Designing a minibinder against a putative Se/S carrier protein from Mahella

This site on the putative Se/S carrier protein-like domain-containing protein from Mahella posed a mixed chemical problem. Charged, polar and aromatic side chains shared one helix, next to a strand with exposed backbone groups, and covering such a surface means making up for the water it loses. All structures and effects below came from a structure prediction model, and real binding may differ.

The target sequence, possibly one domain of the protein: MMDRVVVVRSRQQAFALENYLFSRGIKAAIASTPVGLGKGCSLSLWFYAKDTSLVASAIKALGIEIIGIYQKDNLNRWFKVSY

The 65-residue starting binder: NAYIDFGGMSEKEQISLLLDYIEFQATMATINYLRAERGLSKEEEKEVHRIYREIIQELKKELLN

Folding the sequences together gives this model.
Amino acid sequence: MMDRVVVVRSRQQAFALENYLFSRGIKAAIASTPVGLGKGCSLSLWFYAKDTSLVASAIKALGIEIIGIYQKDNLNRWFKVSY
Amino acid sequence: NAYIDFGGMSEKEQISLLLDYIEFQATMATINYLRAERGLSKEEEKEVHRIYREIIQELKKELLN
């Protein structure tokens, strides 16, 4: 289950990030941003928590400014994580 | 293969998202081709982005309005 999301500032950022991760064999999906996560694009990049360091590296390599990375907890609530 | 979840979107929203995805793919394909062919400055890269943005915006007007 993909339990982390990158909340981006535009659809193009989500596309670029997914494309970068796909080329490196890292599973990710573009899907709706969880309700209540505040500002940002209505689409986000969903990924597995185990890949967070790789996703963070991709964000840095692409030079994009995101809103943040969030994780779903066991109570189905989202909280911002460091990366 | 990119995975895009369209759940909860109206038909017009889906078309809009697909047009934005086409913009991204066409832009990147053109940039990659030109880089390989002759190199590409940052200014030229921005121009490619502007051209495809204009094309997709016009298609949206014709298909969604």

The binder's strand ran along the target's, with Tyr3 and Asp5 making backbone hydrogen bonds to target Ile30, while its first helix lay across target Arg11, Gln12 and Phe15. Each variant was made from and compared with the parent sequence, meaning the best design up to that point.

S16D/T27V changed two residues in the binder's first helix. Ser16 had hydrogen-bonded to target Arg11, while Thr27 had no consistent partner on the target. Predicted affinity increased greatly, and this variant became the parent sequence. Asp16 formed a salt bridge with Arg11 and Val27 stayed out of contact. The charge pair was the likelier cause, although the substitutions were not tested separately.

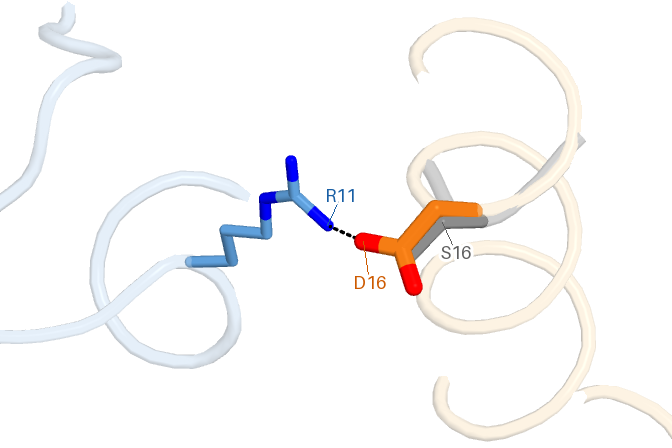
S16D beside target Arg11, with the old side chain in gray, the new one in orange and the target in blue. In every panel, a dashed line is a polar contact in that particular model; some don't hold up in repeat predictions, and the text doesn't count them.

D16F/E23Q replaced the aspartate paired with target Arg11 and a glutamate on the same helix that grazed target Gln12. The calculation strongly disfavored this variant. It could not be placed reliably on the target, plausibly because phenylalanine cannot form the salt bridge, though E23Q may have contributed.

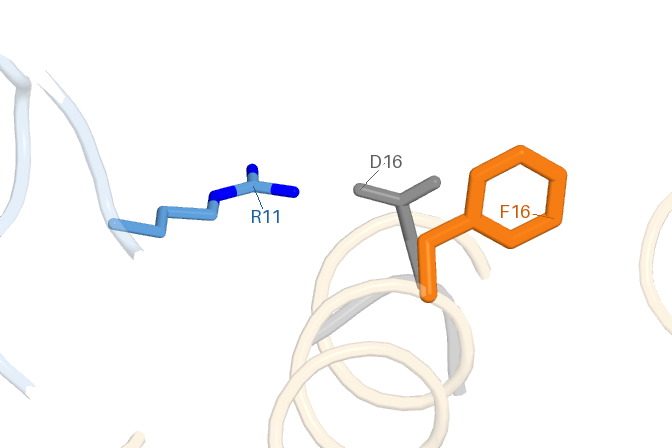
D16F shown with target Arg11.

G7K altered a binder loop glycine that brushed target Ser32. It came out ahead in the prediction and was carried forward. Lys7 found no regular partner on the target, so the contacts did not explain the gain.

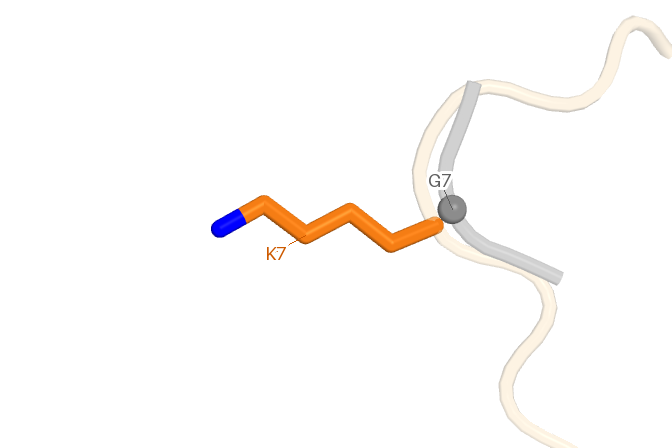
G7K, with no target residue near enough to draw.

D20T replaced a first-helix aspartate that formed a salt bridge with target Arg11, hydrogen-bonded to the Gln12 backbone and rested against Arg11 and Phe15. Predicted affinity decreased sharply. No dependable binding arrangement emerged, suggesting that a neutral, branched threonine could not support this network.

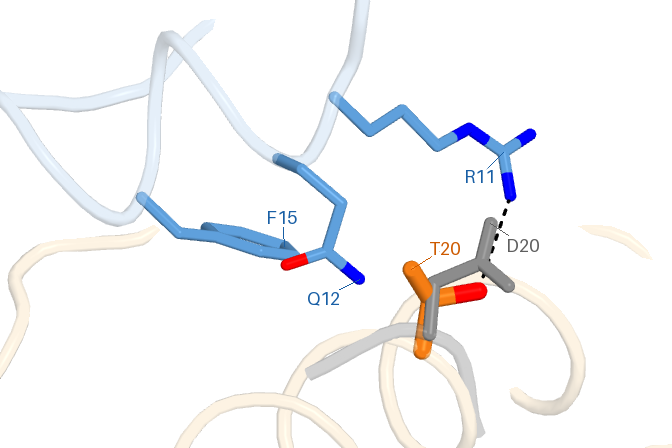
D20T among target Arg11, Gln12 and Phe15.

L17F/F24I changed two hydrophobic residues of that helix. Leu17 had touched target Arg11, Phe15 and Leu43, and Phe24 had covered target Phe15, Ala16 and Asn19. The pair was far inferior by the score, and the binder's placement became uncertain. Crowding at 17, loss of the ring at 24, or both could have been responsible.

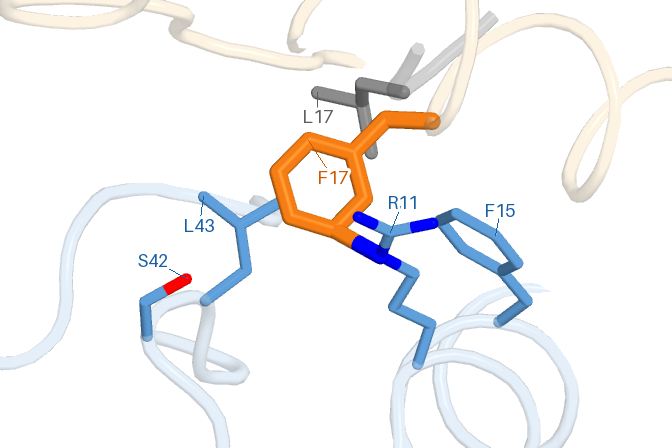
L17F with target Arg11, Phe15, Ser42 and Leu43.

D16E added one methylene to the binder side chain that formed a salt bridge with target Arg11. This was expected to reduce affinity greatly. Glu16 made only marginal contact with the arginine, binder Asp20 lost its packing against it, and binder Lys60 no longer lay close to it. Since the charge was unchanged, the position of the carboxylate probably mattered.

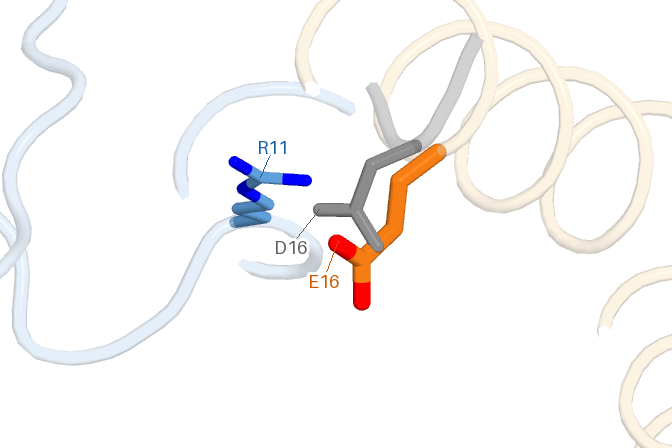
D16E next to target Arg11.

D5M fell in the binder strand, where Asp5 shared a backbone hydrogen bond with target Ile30 and touched Ala31. The variant came out behind in the prediction. Met5 kept both interactions, and binder Asn1 gained contact with target Phe22, leaving no evident reason for the decline.

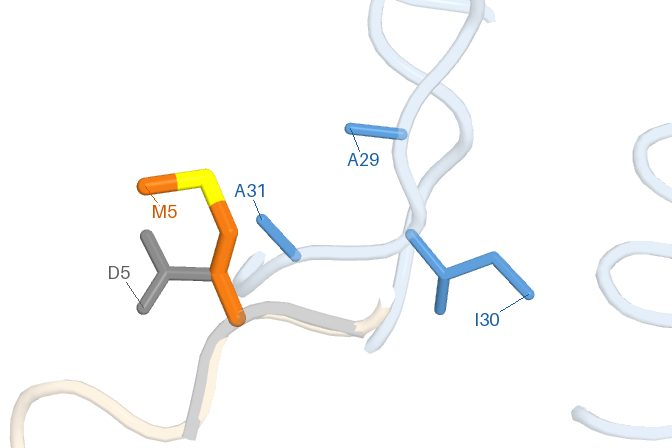
D5M alongside target Ala29, Ile30 and Ala31.

D20Q put a longer, neutral amide in place of the aspartate that engaged target Arg11, Gln12 and Phe15. It was heavily disfavored by the calculation. Gln20 still lay against Arg11 and Phe15, but a hydrogen bond replaced the salt bridge and the bond to the Gln12 backbone disappeared. Packing apparently could not make up for those losses.

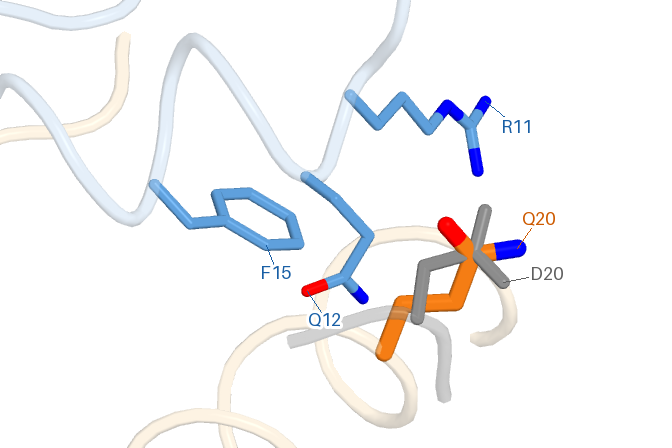
D20Q with target Arg11, Gln12 and Phe15.

I4T put a smaller, polar residue at the binder strand position that leaned on target Ile30. A large decrease in predicted affinity followed. The binder shifted, Thr4 only skimmed target Ala31, Tyr3 left target Ala29, and both backbone hydrogen bonds to Ile30 were lost. The isoleucine's hydrophobic contact probably held the strands in register.

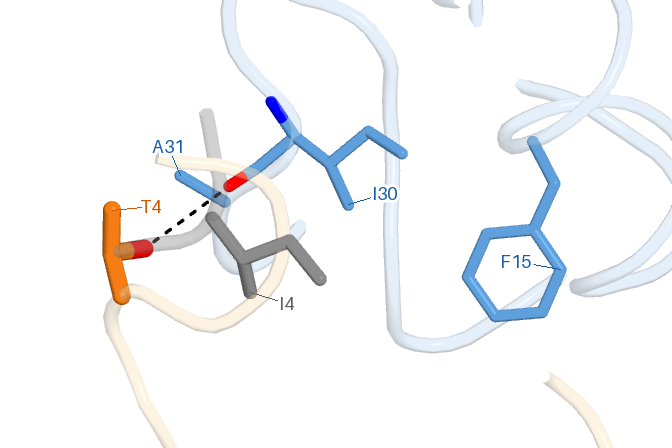
I4T near target Phe15, Ile30 and Ala31.

L17W enlarged the helix residue that sat against target Arg11, Phe15 and Leu43. It finished far behind the parent sequence in the prediction. Trp17 kept those neighbors and also reached target Ile30, but the indole may have been too bulky for the helix to seat well.

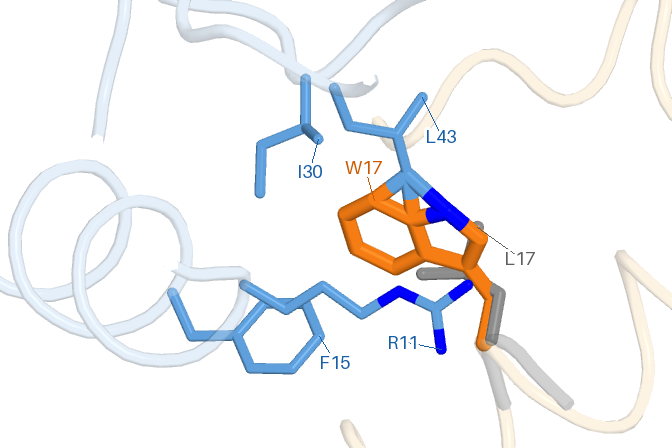
L17W amid target Arg11, Phe15, Ile30 and Leu43.

L17V shortened the same leucine, which lay against target Arg11, Phe15 and Leu43. The substitution was expected to enhance affinity and joined the parent sequence. Val17 touched only Leu43. Together with the larger residues tried here, this suggested a tight space where fit mattered more than extra contacts.

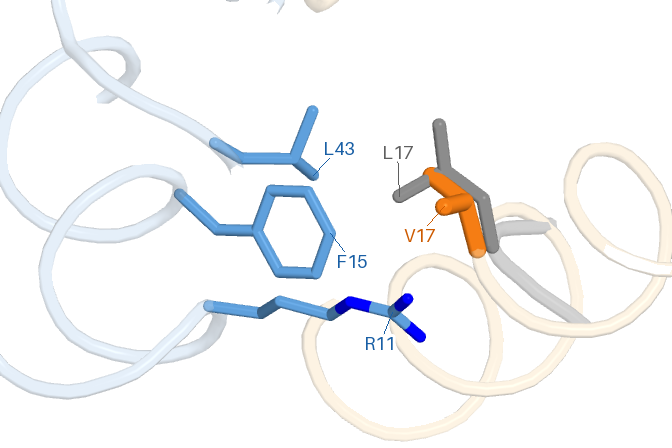
L17V with target Arg11, Phe15 and Leu43.

E13S/D20H changed a first-helix glutamate with no lasting target contact and the aspartate that met target Arg11, Gln12 and Phe15. The variant was inferior by the score. His20 touched the same residues and hydrogen-bonded to Gln12, but formed no salt bridge. Loss of the charge would fit all the substitutions at 20, although an effect of E13S could not be excluded.

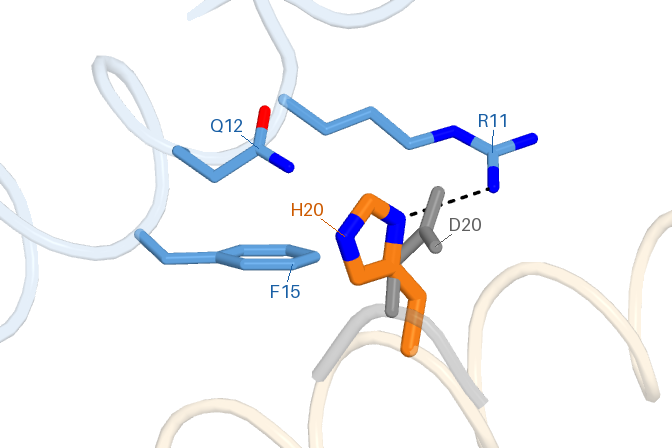
D20H beside target Arg11, Gln12 and Phe15.

E62I replaced a glutamate in the binder's second helix that did not engage the target. Predicted affinity was essentially unchanged, and the parent sequence was retained. Ile62 also stayed clear of the target, which probably explained the indifference.

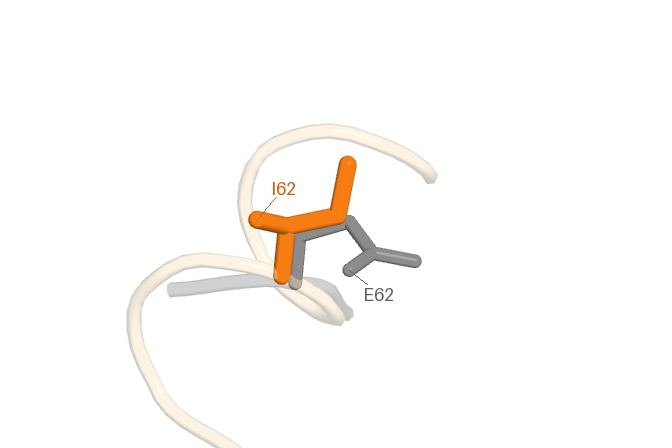
E62I, with no target residue within drawing range.

I4F/V17L enlarged the strand residue touching target Ile30 and the helix residue touching target Leu43. The calculation disfavored the combination. Phe4 added contact with target Phe15, Leu17 regained Arg11 and Phe15, and binder Ala2 met target Glu18. Undoing the earlier valine substitution might have accounted for the decline, so the effect of Phe4 alone remained unknown.

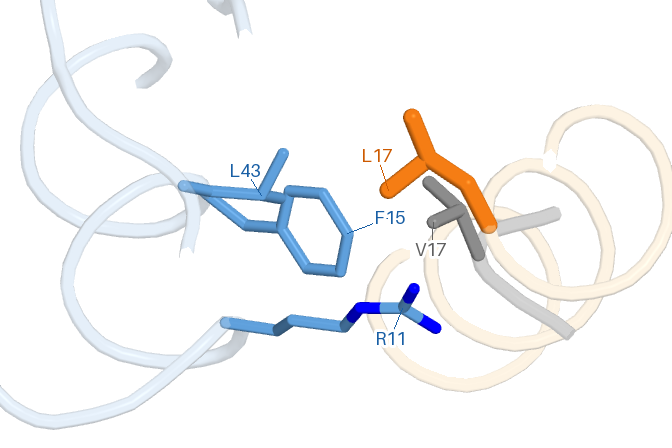
V17L among target Arg11, Phe15 and Leu43.

E44D shortened a second-helix glutamate that had no stable target contact. It came out about level in the prediction and was not adopted. Asp44 preserved the charge and likewise stayed out of the interface.

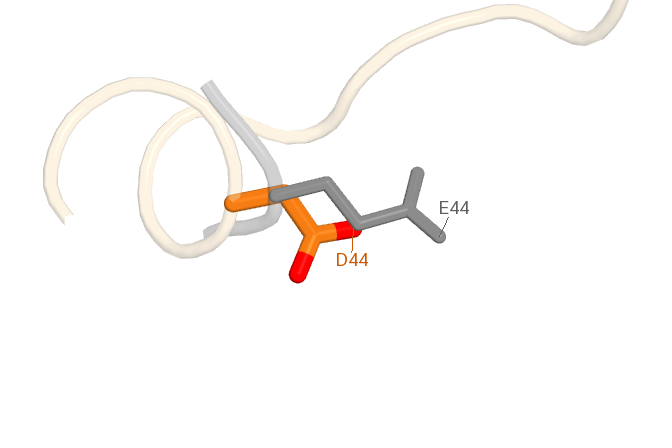
E44D, with no target residue close enough to show.

R53H exchanged a second-helix arginine that lacked a regular target partner. The variant was neither superior nor inferior by the score, so Arg53 stayed. His53 found no partner either, consistent with a position that contributed little.

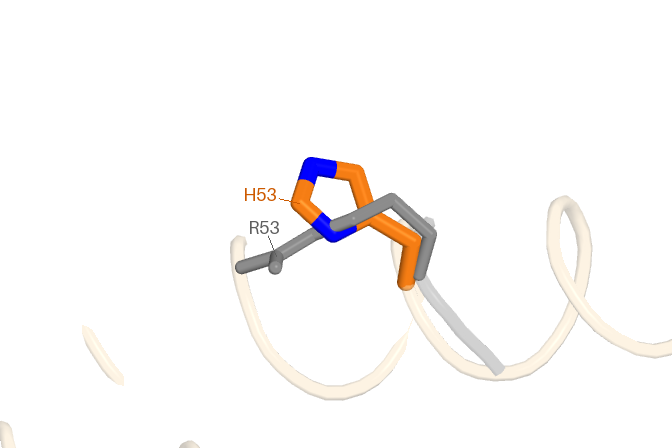
R53H, without any target residue near enough to appear.

K12R/E58D made a charge-preserving substitution in each binder helix, at positions without persistent target contacts. Predicted affinity remained about the same, and neither was kept. The new side chains did not engage the target, presumably leaving the interface as it was.

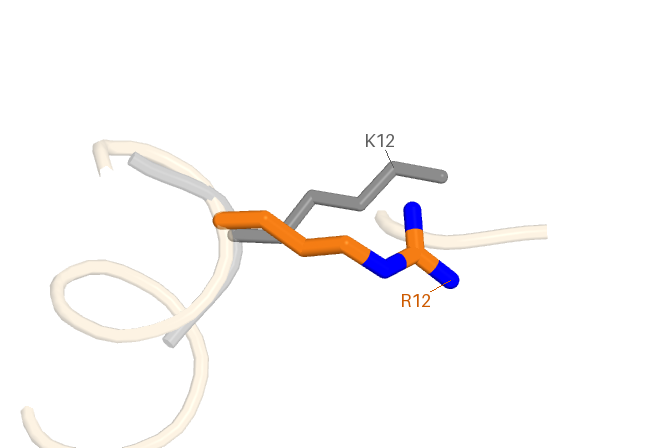
K12R, with the target's residues too distant to draw.

The best design overall carried G7K/S16D/L17V/T27V and was far superior to the start by the score, with a confidently predicted interface: NAYIDFKGMSEKEQIDVLLDYIEFQAVMATINYLRAERGLSKEEEKEVHRIYREIIQELKKELLN

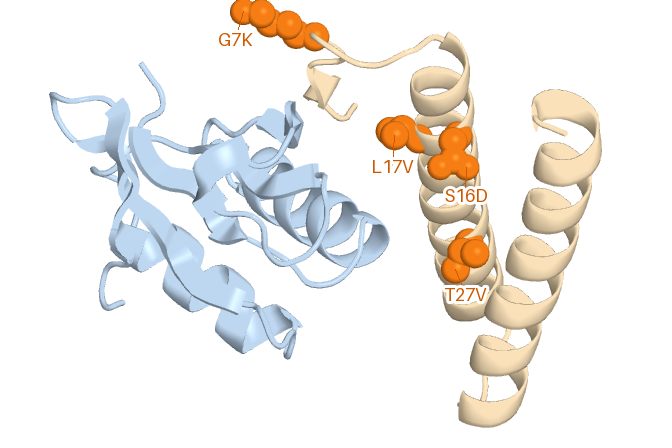
The final complex, with the target in pale blue, the binder in pale orange and side chains that differ from the start as orange spheres.

The predictions favored two short carboxylates, binder Asp16 and Asp20, directed at target Arg11, with Asp20 also bonding to the Gln12 backbone. They favored a compact hydrophobic residue at binder position 17 against target Leu43, with valine the best of those tried. In the strand they favored hydrophobic Ile4 against target Ile30, flanked by the backbone hydrogen bonds of Tyr3 and Asp5. Binder Tyr21 and Phe24 supplied aromatic cover for target Phe15, though neither was varied alone, and lysine was preferred to glycine at binder position 7 for no visible reason.

By these calculations, the things to avoid in the binder were a longer side chain at 16, loss of the aspartate at 20, bulk at 17, a small polar residue at 4 and methionine at 5. The second-helix substitutions made little difference, and added contacts alone were a poor guide to predicted affinity.